# Mutations at the interface of an antibody Fv with a Lachnospiraceae lysozyme

The target was a lysozyme from Lachnospiraceae, possibly a single domain of it.

Target sequence: MIDVRRAVIKLDGFAEDDAEDIRRCLMTLYSVRVGEQPLDRDFGIDNSFLDRPVNIAKNLFALEVIEKTKKYEKRAEVDKVEYEFQKTGQMIPIIYLKKRGDEA

Starting Fv, numbered sequentially along each chain rather than by an antibody scheme: VH: EVQLVQSGAEVKKPGESLKISCKGSGYTFTDYDISWVRQMPGKGLEWMGFIYPKLTVINYAPSFQGQVTISADKSISTAYLQWSSLKASDTAMYYCAREINDDDKLGLDSWGQGTLVTVSS VL: DIQMTQSPSSLSASVGDRVTITCRASQSVKNYLAWYQQKPGKAPKLLIYAASSLQSGVPSRFSGSGSGTDFTLTISSLQPEDFATYYCQQLNGLPFTFGQGTKVEIK

Co-folded model of the target and the binder:
């Protein structure tokens, strides 16, 4: 079972002031459910996949995170997603982000 | 038509590094998970972890976390299993296997031939 | 971790026998259970997925049943090519653990 609300954000290659600001923005983005932000109902993470088999849900969560990060945090891009297994049987996602370089 | 071809057997000493490979063909490599499975001599199967190459989604079984690195190179349809410092207890057969990402079908439906890794002083 | 316990660890049987192997999960894995066959020196081969669905190309004498915690692999009439080690694997929760295996030997 994926514990979306306890996701860990790892930033690489950012200036310290940017990293602090980006982390704050991403923590908000990943903690809000889609539909909860009145002014932008697409903001946040769609967790509807949580009822699906974990083998599928892990990839759907990664896709959602990648797409929402691309839309809402233009300075960062997701590099990889890992999961850390908890004694409770829950998995905590670890989201690795790097500076967006697709504008090079 | 689906094939997973693994790199050849390895004989190594403790402390050496090693990277073994698993090349997929006959399907869209990035659409499916690749799992790694260890089988120690005379023992059963142990699930080590997976990678989903399309999005670089990775997970390790707790006993393998920090012990190995799983990676892939999408441009050549190849997954990797890697040790920075081998131990004698790493002596085993290592399989890669493809997993279906389908609600109705979960399982390792195609397997590589295995890579025997022998670590001895 | 979800522990998978197979019974028996080994058995001896004759060609034509009905063989039953069980797999028990430490917590519910729903129907996310696969069975594999492994012959000496070979890679495992998928037999059954989703607890009871027969993989393509697998003979119909193989069948799977069960849900939740208790699962059974049955070979209705054992053939010479069925002497192998059989493994269950749960795919409900990471890590996707295997059972310890059941060796089926010729009597």
């Amino acid at each position: 079972m994926i514990d979306v609300r306890r996701a860990v954000i790892k930033l690489d290659g950012f200036a310290e002031d940017d990293a602090e600001d980006i982390r704050r923005c991403l923590m908000t983005l990943y903690s809000v459910r889609v539909g909860e932000q009145p002014l932008d109902r697409d903001f946040g993470i769609d967790n509807s996949f949580l009822d699906r088999p974990v083998n599928i849900a892990k990839n759907l969560f990664a896709l959602e995170v990648i797409e929402k990060t691309k839309k809402y945090e233009k300075r960062a891009e997701v590099d990889k997603v890992e999961y850390e297994f908890q004694k409770t049987g829950q998995m905590i996602p670890i989201i690795y982000l790097k500076k967006r370089g697709d504008e090079a | 038509e689906v094939q997973l071809v693994q790199s050849g057997a390895e004989v190594k000493k403790p402390g050496e590094s090693l990277k073994i490979s698993c090349k997929g063909s006959g399907y869209t490599f990035t659409d499916y998970d690749i799992s790694w499975v260890r089988q120690m001599p005379g023992k059963g199967l142990e699930w080590m972890g997976f990678i989903y190459p399309k999005l670089t989604v990775i997970n390790y079984a707790p006993s393998f976390q920090g012990q190995v690195t799983i990676s892939a190179d999408k441009s050549i349809s190849t997954a990797y299993l890697q040790w920075s410092s081998l131990k004698a207890s790493d002596t085993a057969m290592y399989y890669c296997a493809r997993e279906i990402n389908d609600d109705d079908k979960l399982g390792l439906d195609s397997w590589g031939q295995g890579t025997l890794v022998t670590v001895s002083s | 971790d979800i522990q998978m316990t197979q019974s028996p660890s080994s058995l001896s049987a004759s060609v034509g026998d009905r063989v039953t192997i069980t797999c028990r999960a430490s917590q519910s894995v729903k129907n996310y259970l696969a069975w594999y066959q492994q012959k000496p020196g070979k890679a495992p081969k998928l037999l059954i997925y989703a607890a009871s669905s027969l993989q393509s190309g697998v003979p119909s004498r193989f069948s799977g049943s069960g849900s939740g915690t208790d699962f059974t692999l049955t070979i209705s009439s054992l053939q010479p090519e069925d002497f192998a080690t059989y493994y269950c694997q749960q795919l409900n929760g990471l890590p996707f653990t295997f059972g310890q295996g059941t060796k089926v030997e010729i009597k």

All structures and changes in binding described here were predicted by computation, and none was measured.

## The heavy CDR3 and target Arg52

The first step mutated heavy Asp103 to Glu, and the variant outperformed the starting design in silico. The aspartate, in CDR3, had formed a salt bridge with target Arg52 and rested against target Ile56. Glutamate preserved both interactions and also reached target Pro53. Its extra methylene probably allowed more nonpolar contact without giving up the charge pair. This variant became the baseline, the design on which further mutations were made and against which they were compared.

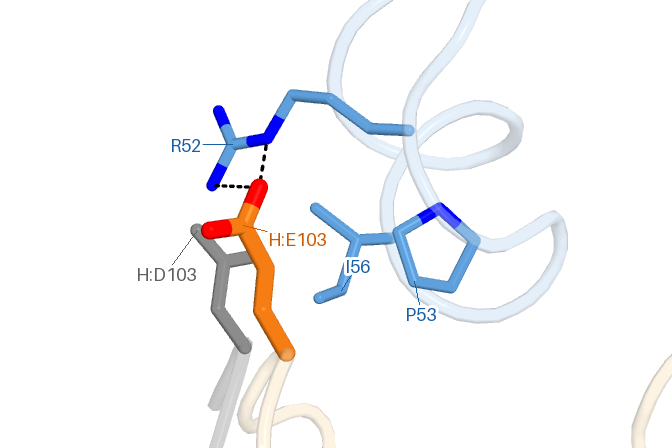
Heavy Asp103 to Glu beside target Arg52, Pro53 and Ile56, with the old side chain in gray, the new one in orange and target residues in blue. Only one of the repeated predictions is pictured each time, with dashes for its possible hydrogen bonds; the discussion ignores those that don't recur across predictions.

## Around target Lys58, Asn59 and Tyr83

Step 2 combined heavy Val57 to Met, heavy Asn101 to Tyr and light Pro95 to Tyr. The set was predicted to destabilize the complex severely and was discarded. In the baseline, heavy Val57 lay against target Tyr83, light Pro95 met target Phe85, and heavy Asn101 skimmed the helix bearing target Asn55. All the replacements were larger, so crowding was plausible, but the variant could not be placed reliably on the target and no single mutation could be blamed.

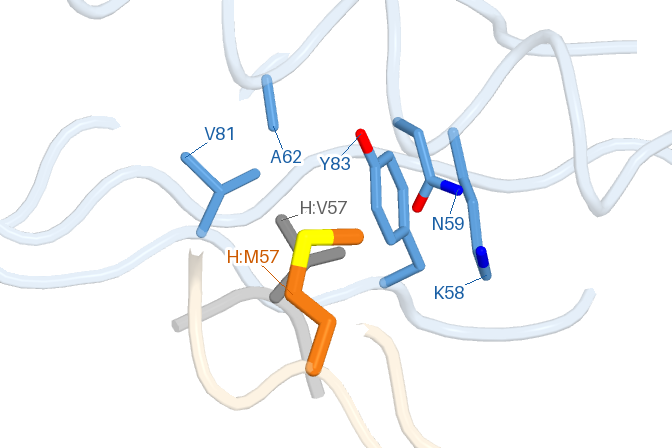
Heavy Val57 to Met, with target Lys58, Asn59, Ala62, Val81 and Tyr83.

In step 3, heavy Phe50 to Tyr together with heavy Tyr52 to Ile underperformed by a wide margin in silico. The original CDR2 rings had covered target Lys58 and Asn59, respectively, and the variant had no dependable binding orientation. An added hydroxyl at position 50 may have lacked room, or the branched isoleucine may have been a poor substitute for a flat ring. Both original residues stayed.

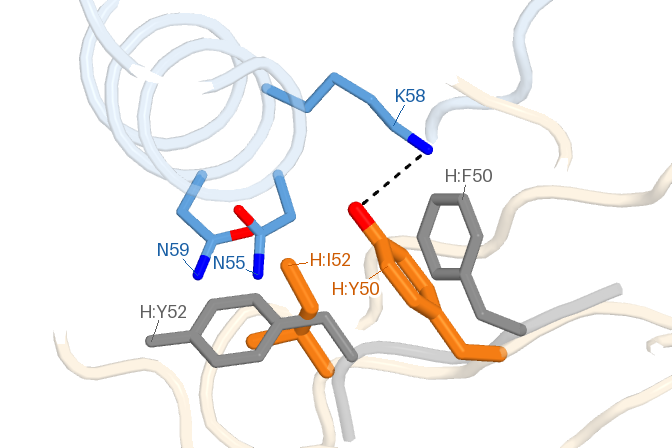
Heavy Phe50 to Tyr and Tyr52 to Ile, near target Asn55, Lys58 and Asn59.

Heavy Asp33 to Tyr, the sole mutation of step 4, was predicted to be strongly destabilizing. This CDR1 aspartate had paired with target Lys58 in a salt bridge and hydrogen-bonded to target Asn59. With tyrosine, the modelled arrangement of the complex became uncertain. Loss of the charge, added bulk or both could have been responsible, and the aspartate was retained.

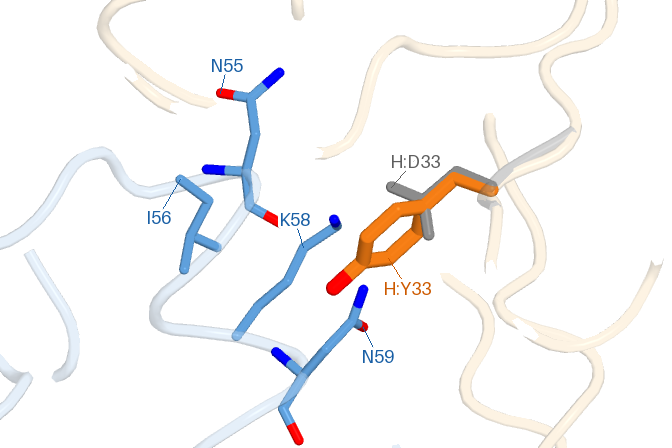
Heavy Asp33 to Tyr, overlaid on the baseline pose, with target Asn55, Ile56, Lys58 and Asn59.

## The loops surrounding target Val54 and Asn55

Step 5 changed heavy Gly107 to Ser, which was predicted to stabilize the complex. Neither residue made lasting contact with the target from this CDR3 position, although light Leu94 newly settled against target Val54. Serine allows fewer backbone conformations than glycine and may have steadied the loop and its neighbours, but the contacts did not establish a mechanism. Ser107 joined Glu103 in the baseline.

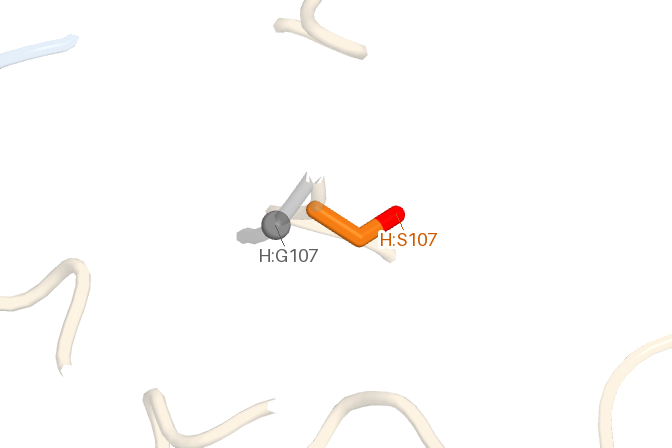
Heavy Gly107 to Ser, with no target residue close enough to be drawn.

Heavy Thr56 to Ser, light Tyr32 to Arg and light Phe96 to Tyr made up step 6, and together they greatly underperformed the baseline in silico. Heavy Thr56 had leaned on target Lys80 while its backbone hydrogen-bonded to that of target Val81. Light Tyr32 had grazed target Pro53, and light Phe96 had lain against target Val54 and Asn55. No trustworthy complex emerged to show which change did the damage, and none was kept.

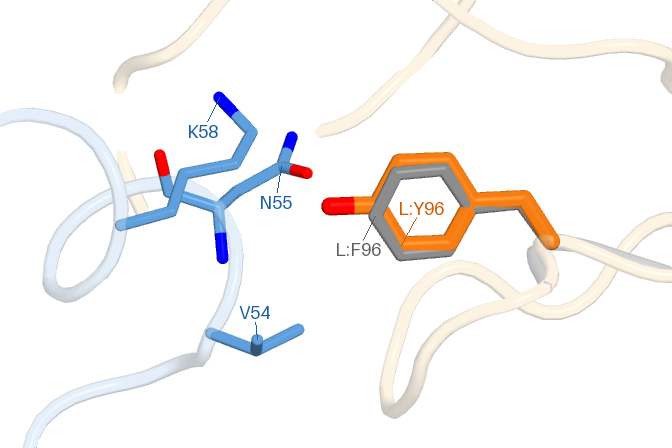
Light Phe96 to Tyr, overlaid on the baseline pose, with target Val54, Asn55 and Lys58.

Step 7 paired heavy Glu99 to Gln with heavy Leu108 to Phe, both in CDR3. The prediction was for a less stable complex, so the baseline stood. Glutamine maintained the hydrogen bond that glutamate had made to target Asn55, and position 108 had no steady contact with the target in either form. Nearby, heavy Leu106 lost its contact with target Asn55, which suggested a shift in the loop.

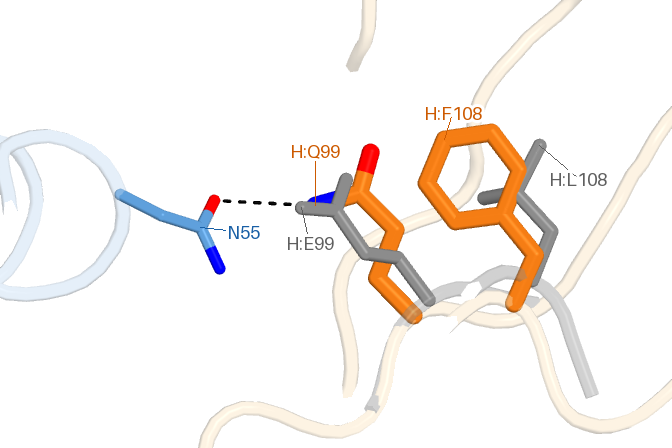
Heavy Glu99 to Gln and Leu108 to Phe, with target Asn55.

In step 8, heavy Glu99 to Gln was combined with light Asn92 to Leu. This pair underperformed in silico and was dropped. The hydrogen bond to target Asn55 persisted, and the leucine in light CDR3 only brushed target Val54, as the asparagine had. The contacts therefore offered no explanation, although Gln99 was common to this variant and the previous one.

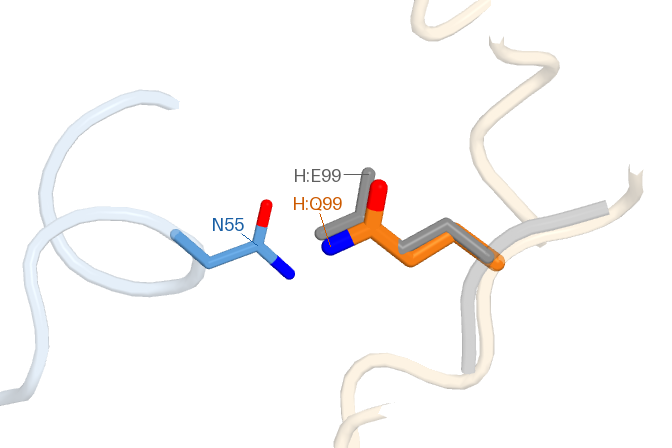
Heavy Glu99 to Gln beside target Asn55.

Light Asn31 to Lys, in step 9, left predicted stability essentially unchanged and was not adopted. This CDR1 position did not engage the target before or after, so the new positive charge apparently found no partner.

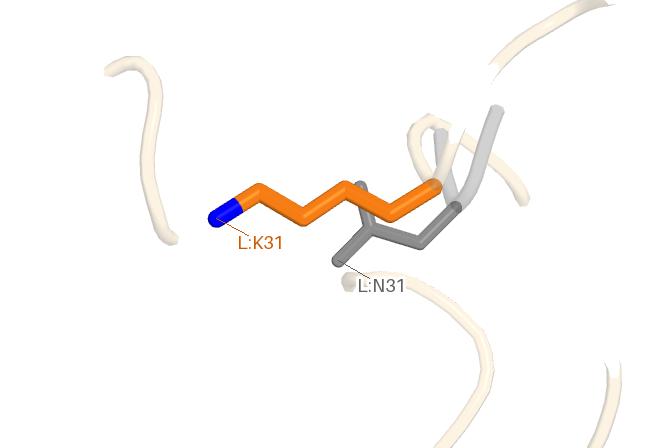
Light Asn31 to Lys, with no target residue within drawing range.

Step 10 made heavy Glu99 to Gln alone, and it was predicted to destabilize the complex. The mutation was thus sufficient to cause a decline like those of steps 7 and 8, even though the hydrogen bond to target Asn55 survived. In these surroundings, a carboxylate may have been a better acceptor than a neutral amide, or better suited to the local charges. The baseline kept Glu99.

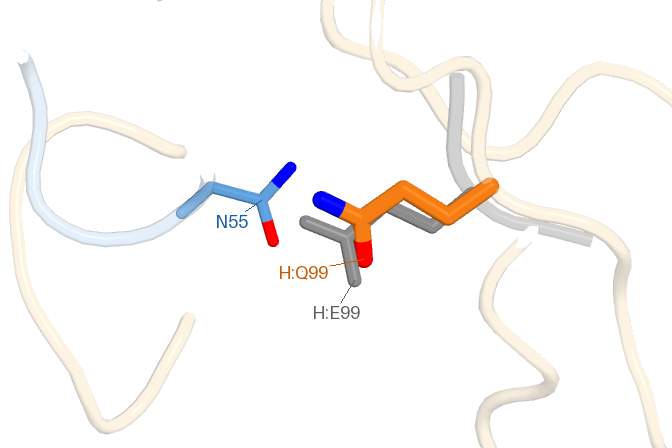
The single mutation heavy Glu99 to Gln, with target Asn55.

With light Asn92 to Leu alone, step 11 performed on a par with the baseline in silico. Leucine, like asparagine, made only glancing contact with target Val54, presumably too little for its greater hydrophobicity to matter. It was not carried forward, and its neutrality pointed to Gln99 as the liability in step 8.

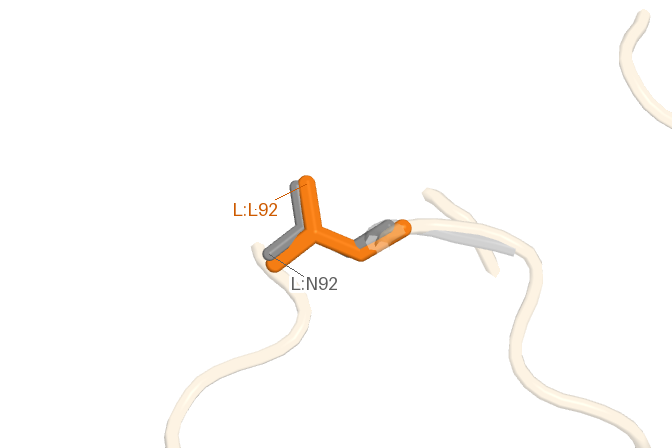
Light Asn92 to Leu, with no target residue near enough to appear.

## Heavy position 103 and its neighbours

Step 12 mutated heavy Glu103 to Ile, and a large destabilization was predicted. Isoleucine still lay against target Pro53 and Ile56 but could not form the salt bridge with target Arg52. Because the nonpolar contacts survived, the lost charge pair was the likeliest cause. Glutamate remained in place.

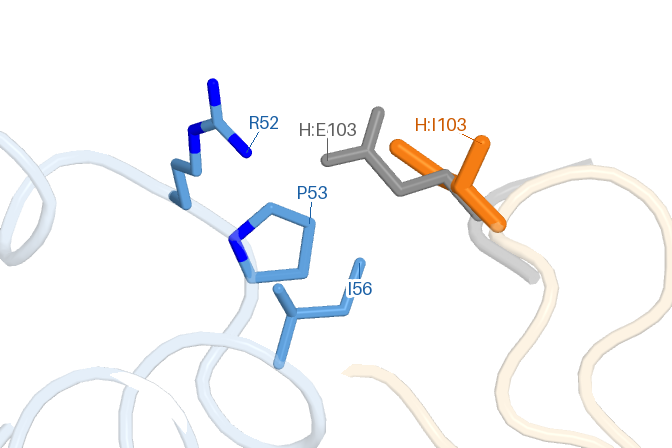
Heavy Glu103 to Ile, with target Arg52, Pro53 and Ile56.

Heavy Asn101 to His and heavy Glu103 to Asp, introduced together in step 13, underperformed in silico and were set aside. Histidine skimmed target Asn55, Ile56 and Asn59 much as asparagine had. Aspartate held the salt bridge to target Arg52 and touched target Pro53, but no longer reached target Ile56. As in step 1, the shorter acid appeared to cover less of this patch, although a cost from the histidine could not be excluded.

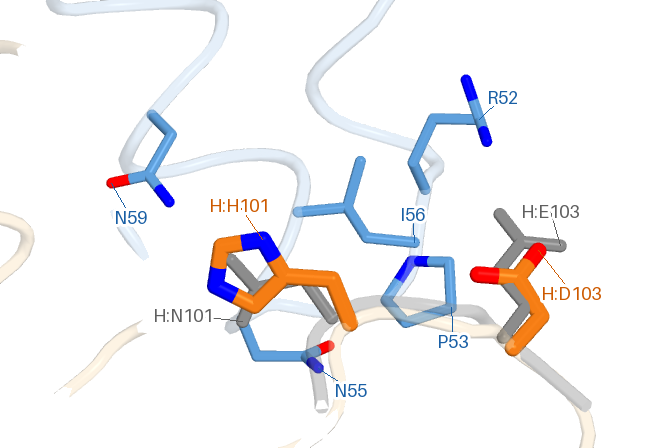
Heavy Glu103 to Asp and Asn101 to His, with target Arg52, Pro53, Asn55, Ile56 and Asn59.

Step 14 brought together heavy Thr56 to Glu, Glu99 to Tyr and Glu103 to Asp. The combination was predicted to destabilize the complex greatly and was rejected. It altered residues that had engaged target Lys80 and Val81, Asn55, and Arg52, respectively, and the variant had no well-defined position on the target. Aspartate at 103 had supported a complex before, so suspicion fell more on the other two mutations, whose effects could not be separated.

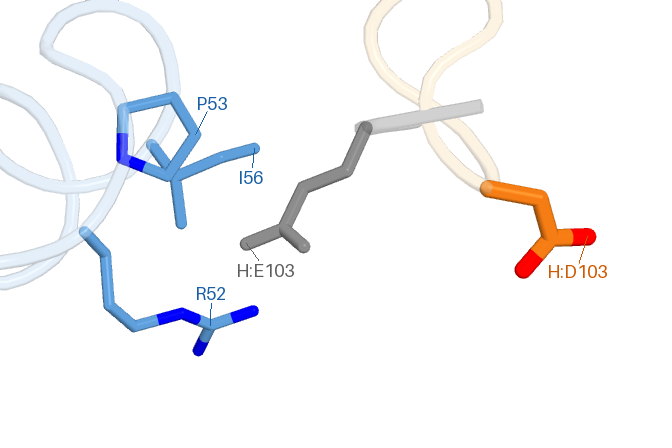
Heavy Glu103 to Asp, overlaid on the baseline pose, with target Arg52, Pro53 and Ile56.

## The CDR2 loops

In step 15, light Gln55 to Glu produced no appreciable change in predicted stability, and the baseline was left as it was. Neither side chain made sustained contact with the target, which probably explained why the added charge mattered so little.

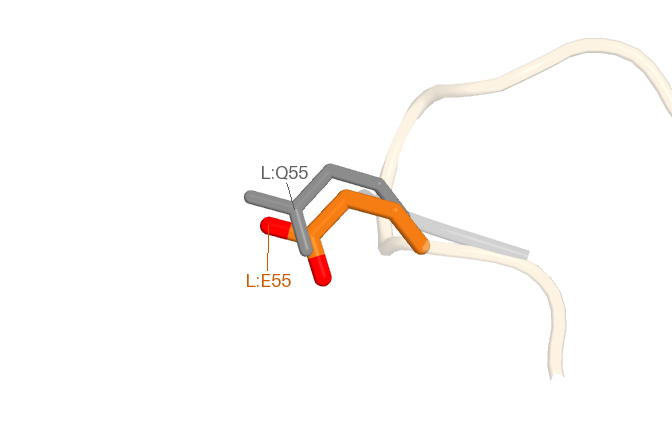
Light Gln55 to Glu, with no target residue close enough to be shown.

Step 16, heavy Leu55 to Phe, roughly matched the baseline in silico. Both side chains lay on the hydrophobic helical patch formed by target Ala62, Leu63 and Ile66. The patch seemed to accept an aliphatic or an aromatic partner without rewarding the larger one, and leucine was retained.

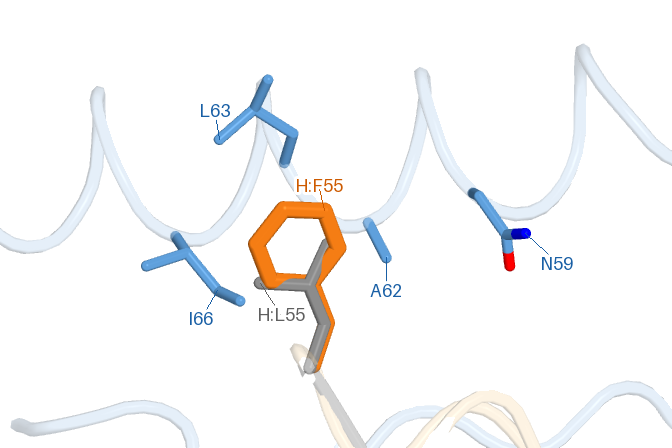
Heavy Leu55 to Phe, with target Asn59, Ala62, Leu63 and Ile66.

## The two CDR3 loops along target Pro53 to Lys58

Step 17 coupled heavy Asn101 to Leu with light Phe96 to Ser, and the pair outperformed the baseline in silico. Where asparagine had only skimmed the helix, leucine settled on target Ile56, a good hydrophobic match, while heavy Glu103 lost its contact with that residue. Serine gave up the contacts of light Phe96 with target Val54 and Asn55. Elsewhere, light Leu94 reached target Lys58, and heavy Asn59 reached target Phe85. Removing the ring may have let the interface resettle, but neither mutation was tested alone. Both entered the baseline.

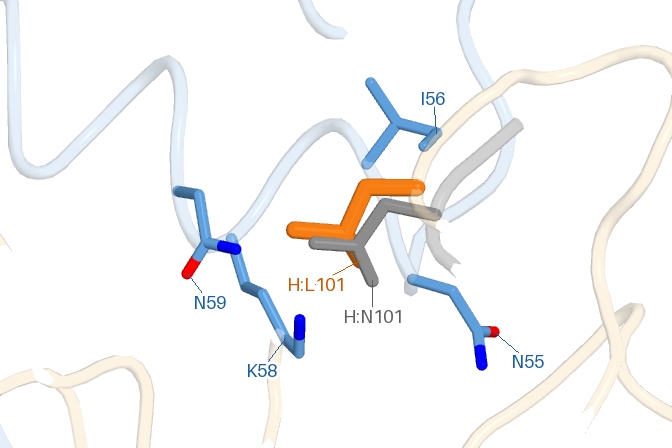
Heavy Asn101 to Leu, with target Asn55, Ile56, Lys58 and Asn59.

Step 18 combined heavy Glu99 to Gln, light Asn92 to Leu and light Gly93 to Asp. These mutations were predicted to stabilize the complex, and all three were kept. Heavy Gln99 preserved the hydrogen bond to target Asn55. Light positions 92 and 93 had only brushed target Val54 and Asn55, but Leu92 now lay against target Pro53 and formed a backbone-to-backbone hydrogen bond with target Val54. Light Asp93 also rested on target Val54, and the backbone of light Leu91 gained a hydrogen bond to target Asn55.

The light CDR3 thus appeared to have seated more closely on the target. Replacing the flexible glycine may have favored that conformation, or the smaller light Ser96 may have made room for it. Gln99 and Leu92 had underperformed as a pair in step 8, but both the baseline and light position 93 now differed, so the gain could not be assigned to Asp93 alone.

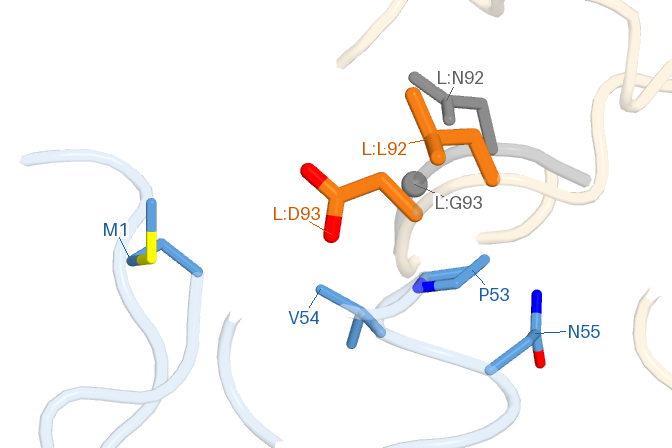
Light Asn92 to Leu and Gly93 to Asp, with target Met1, Pro53, Val54 and Asn55.

## The resulting interface and the target's preferences

The design from step 18 was the best overall, far outperforming the starting Fv in silico, and its interface was predicted with confidence. It carried heavy Glu99 to Gln, Asn101 to Leu, Asp103 to Glu and Gly107 to Ser, together with light Asn92 to Leu, Gly93 to Asp and Phe96 to Ser.

Final Fv sequence: VH: EVQLVQSGAEVKKPGESLKISCKGSGYTFTDYDISWVRQMPGKGLEWMGFIYPKLTVINYAPSFQGQVTISADKSISTAYLQWSSLKASDTAMYYCARQILDEDKLSLDSWGQGTLVTVSS VL: DIQMTQSPSSLSASVGDRVTITCRASQSVKNYLAWYQQKPGKAPKLLIYAASSLQSGVPSRFSGSGSGTDFTLTISSLQPEDFATYYCQQLLDLPSTFGQGTKVEIK

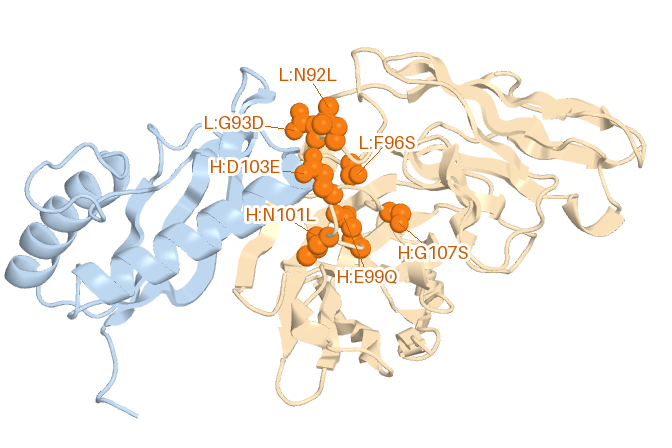
The whole final complex, with the target in pale blue, the binder in pale orange and the side chains that differ from the start as orange spheres.

The predictions favored acidic partners for two basic target residues: aspartate at heavy 33 for Lys58, and glutamate, in preference to aspartate, at heavy 103 for Arg52. Target Asn55 was served by a hydrogen-bonding side chain at heavy 99. Glutamate was preferred there in direct comparison, and glutamine was carried only alongside changes in light CDR3.

Around these polar anchors, the models favored nonpolar cover and backbone pairing. Heavy Phe50 and Tyr52 covered target Lys58 and Asn59, and either leucine or phenylalanine at heavy 55 suited target Ala62, Leu63 and Ile66. Heavy Thr56 and Ile58 paired through their backbones with the target strand at Val81 and Tyr83, while heavy Pro62 and light Pro95 met target Phe85. The best design also had light residues 91 to 94 lying closely along target Pro53 to Asn55, and serine at heavy 107, which appeared to act indirectly.

The predictions argued most clearly against replacing either salt-bridging acid with an uncharged, largely nonpolar residue. They also disfavored the combinations tried at heavy 50, 52, 56 and 57, although individual effects there remained unresolved, and they gave no reason to add charge at light 31 or 55, which made no steady contact with the target.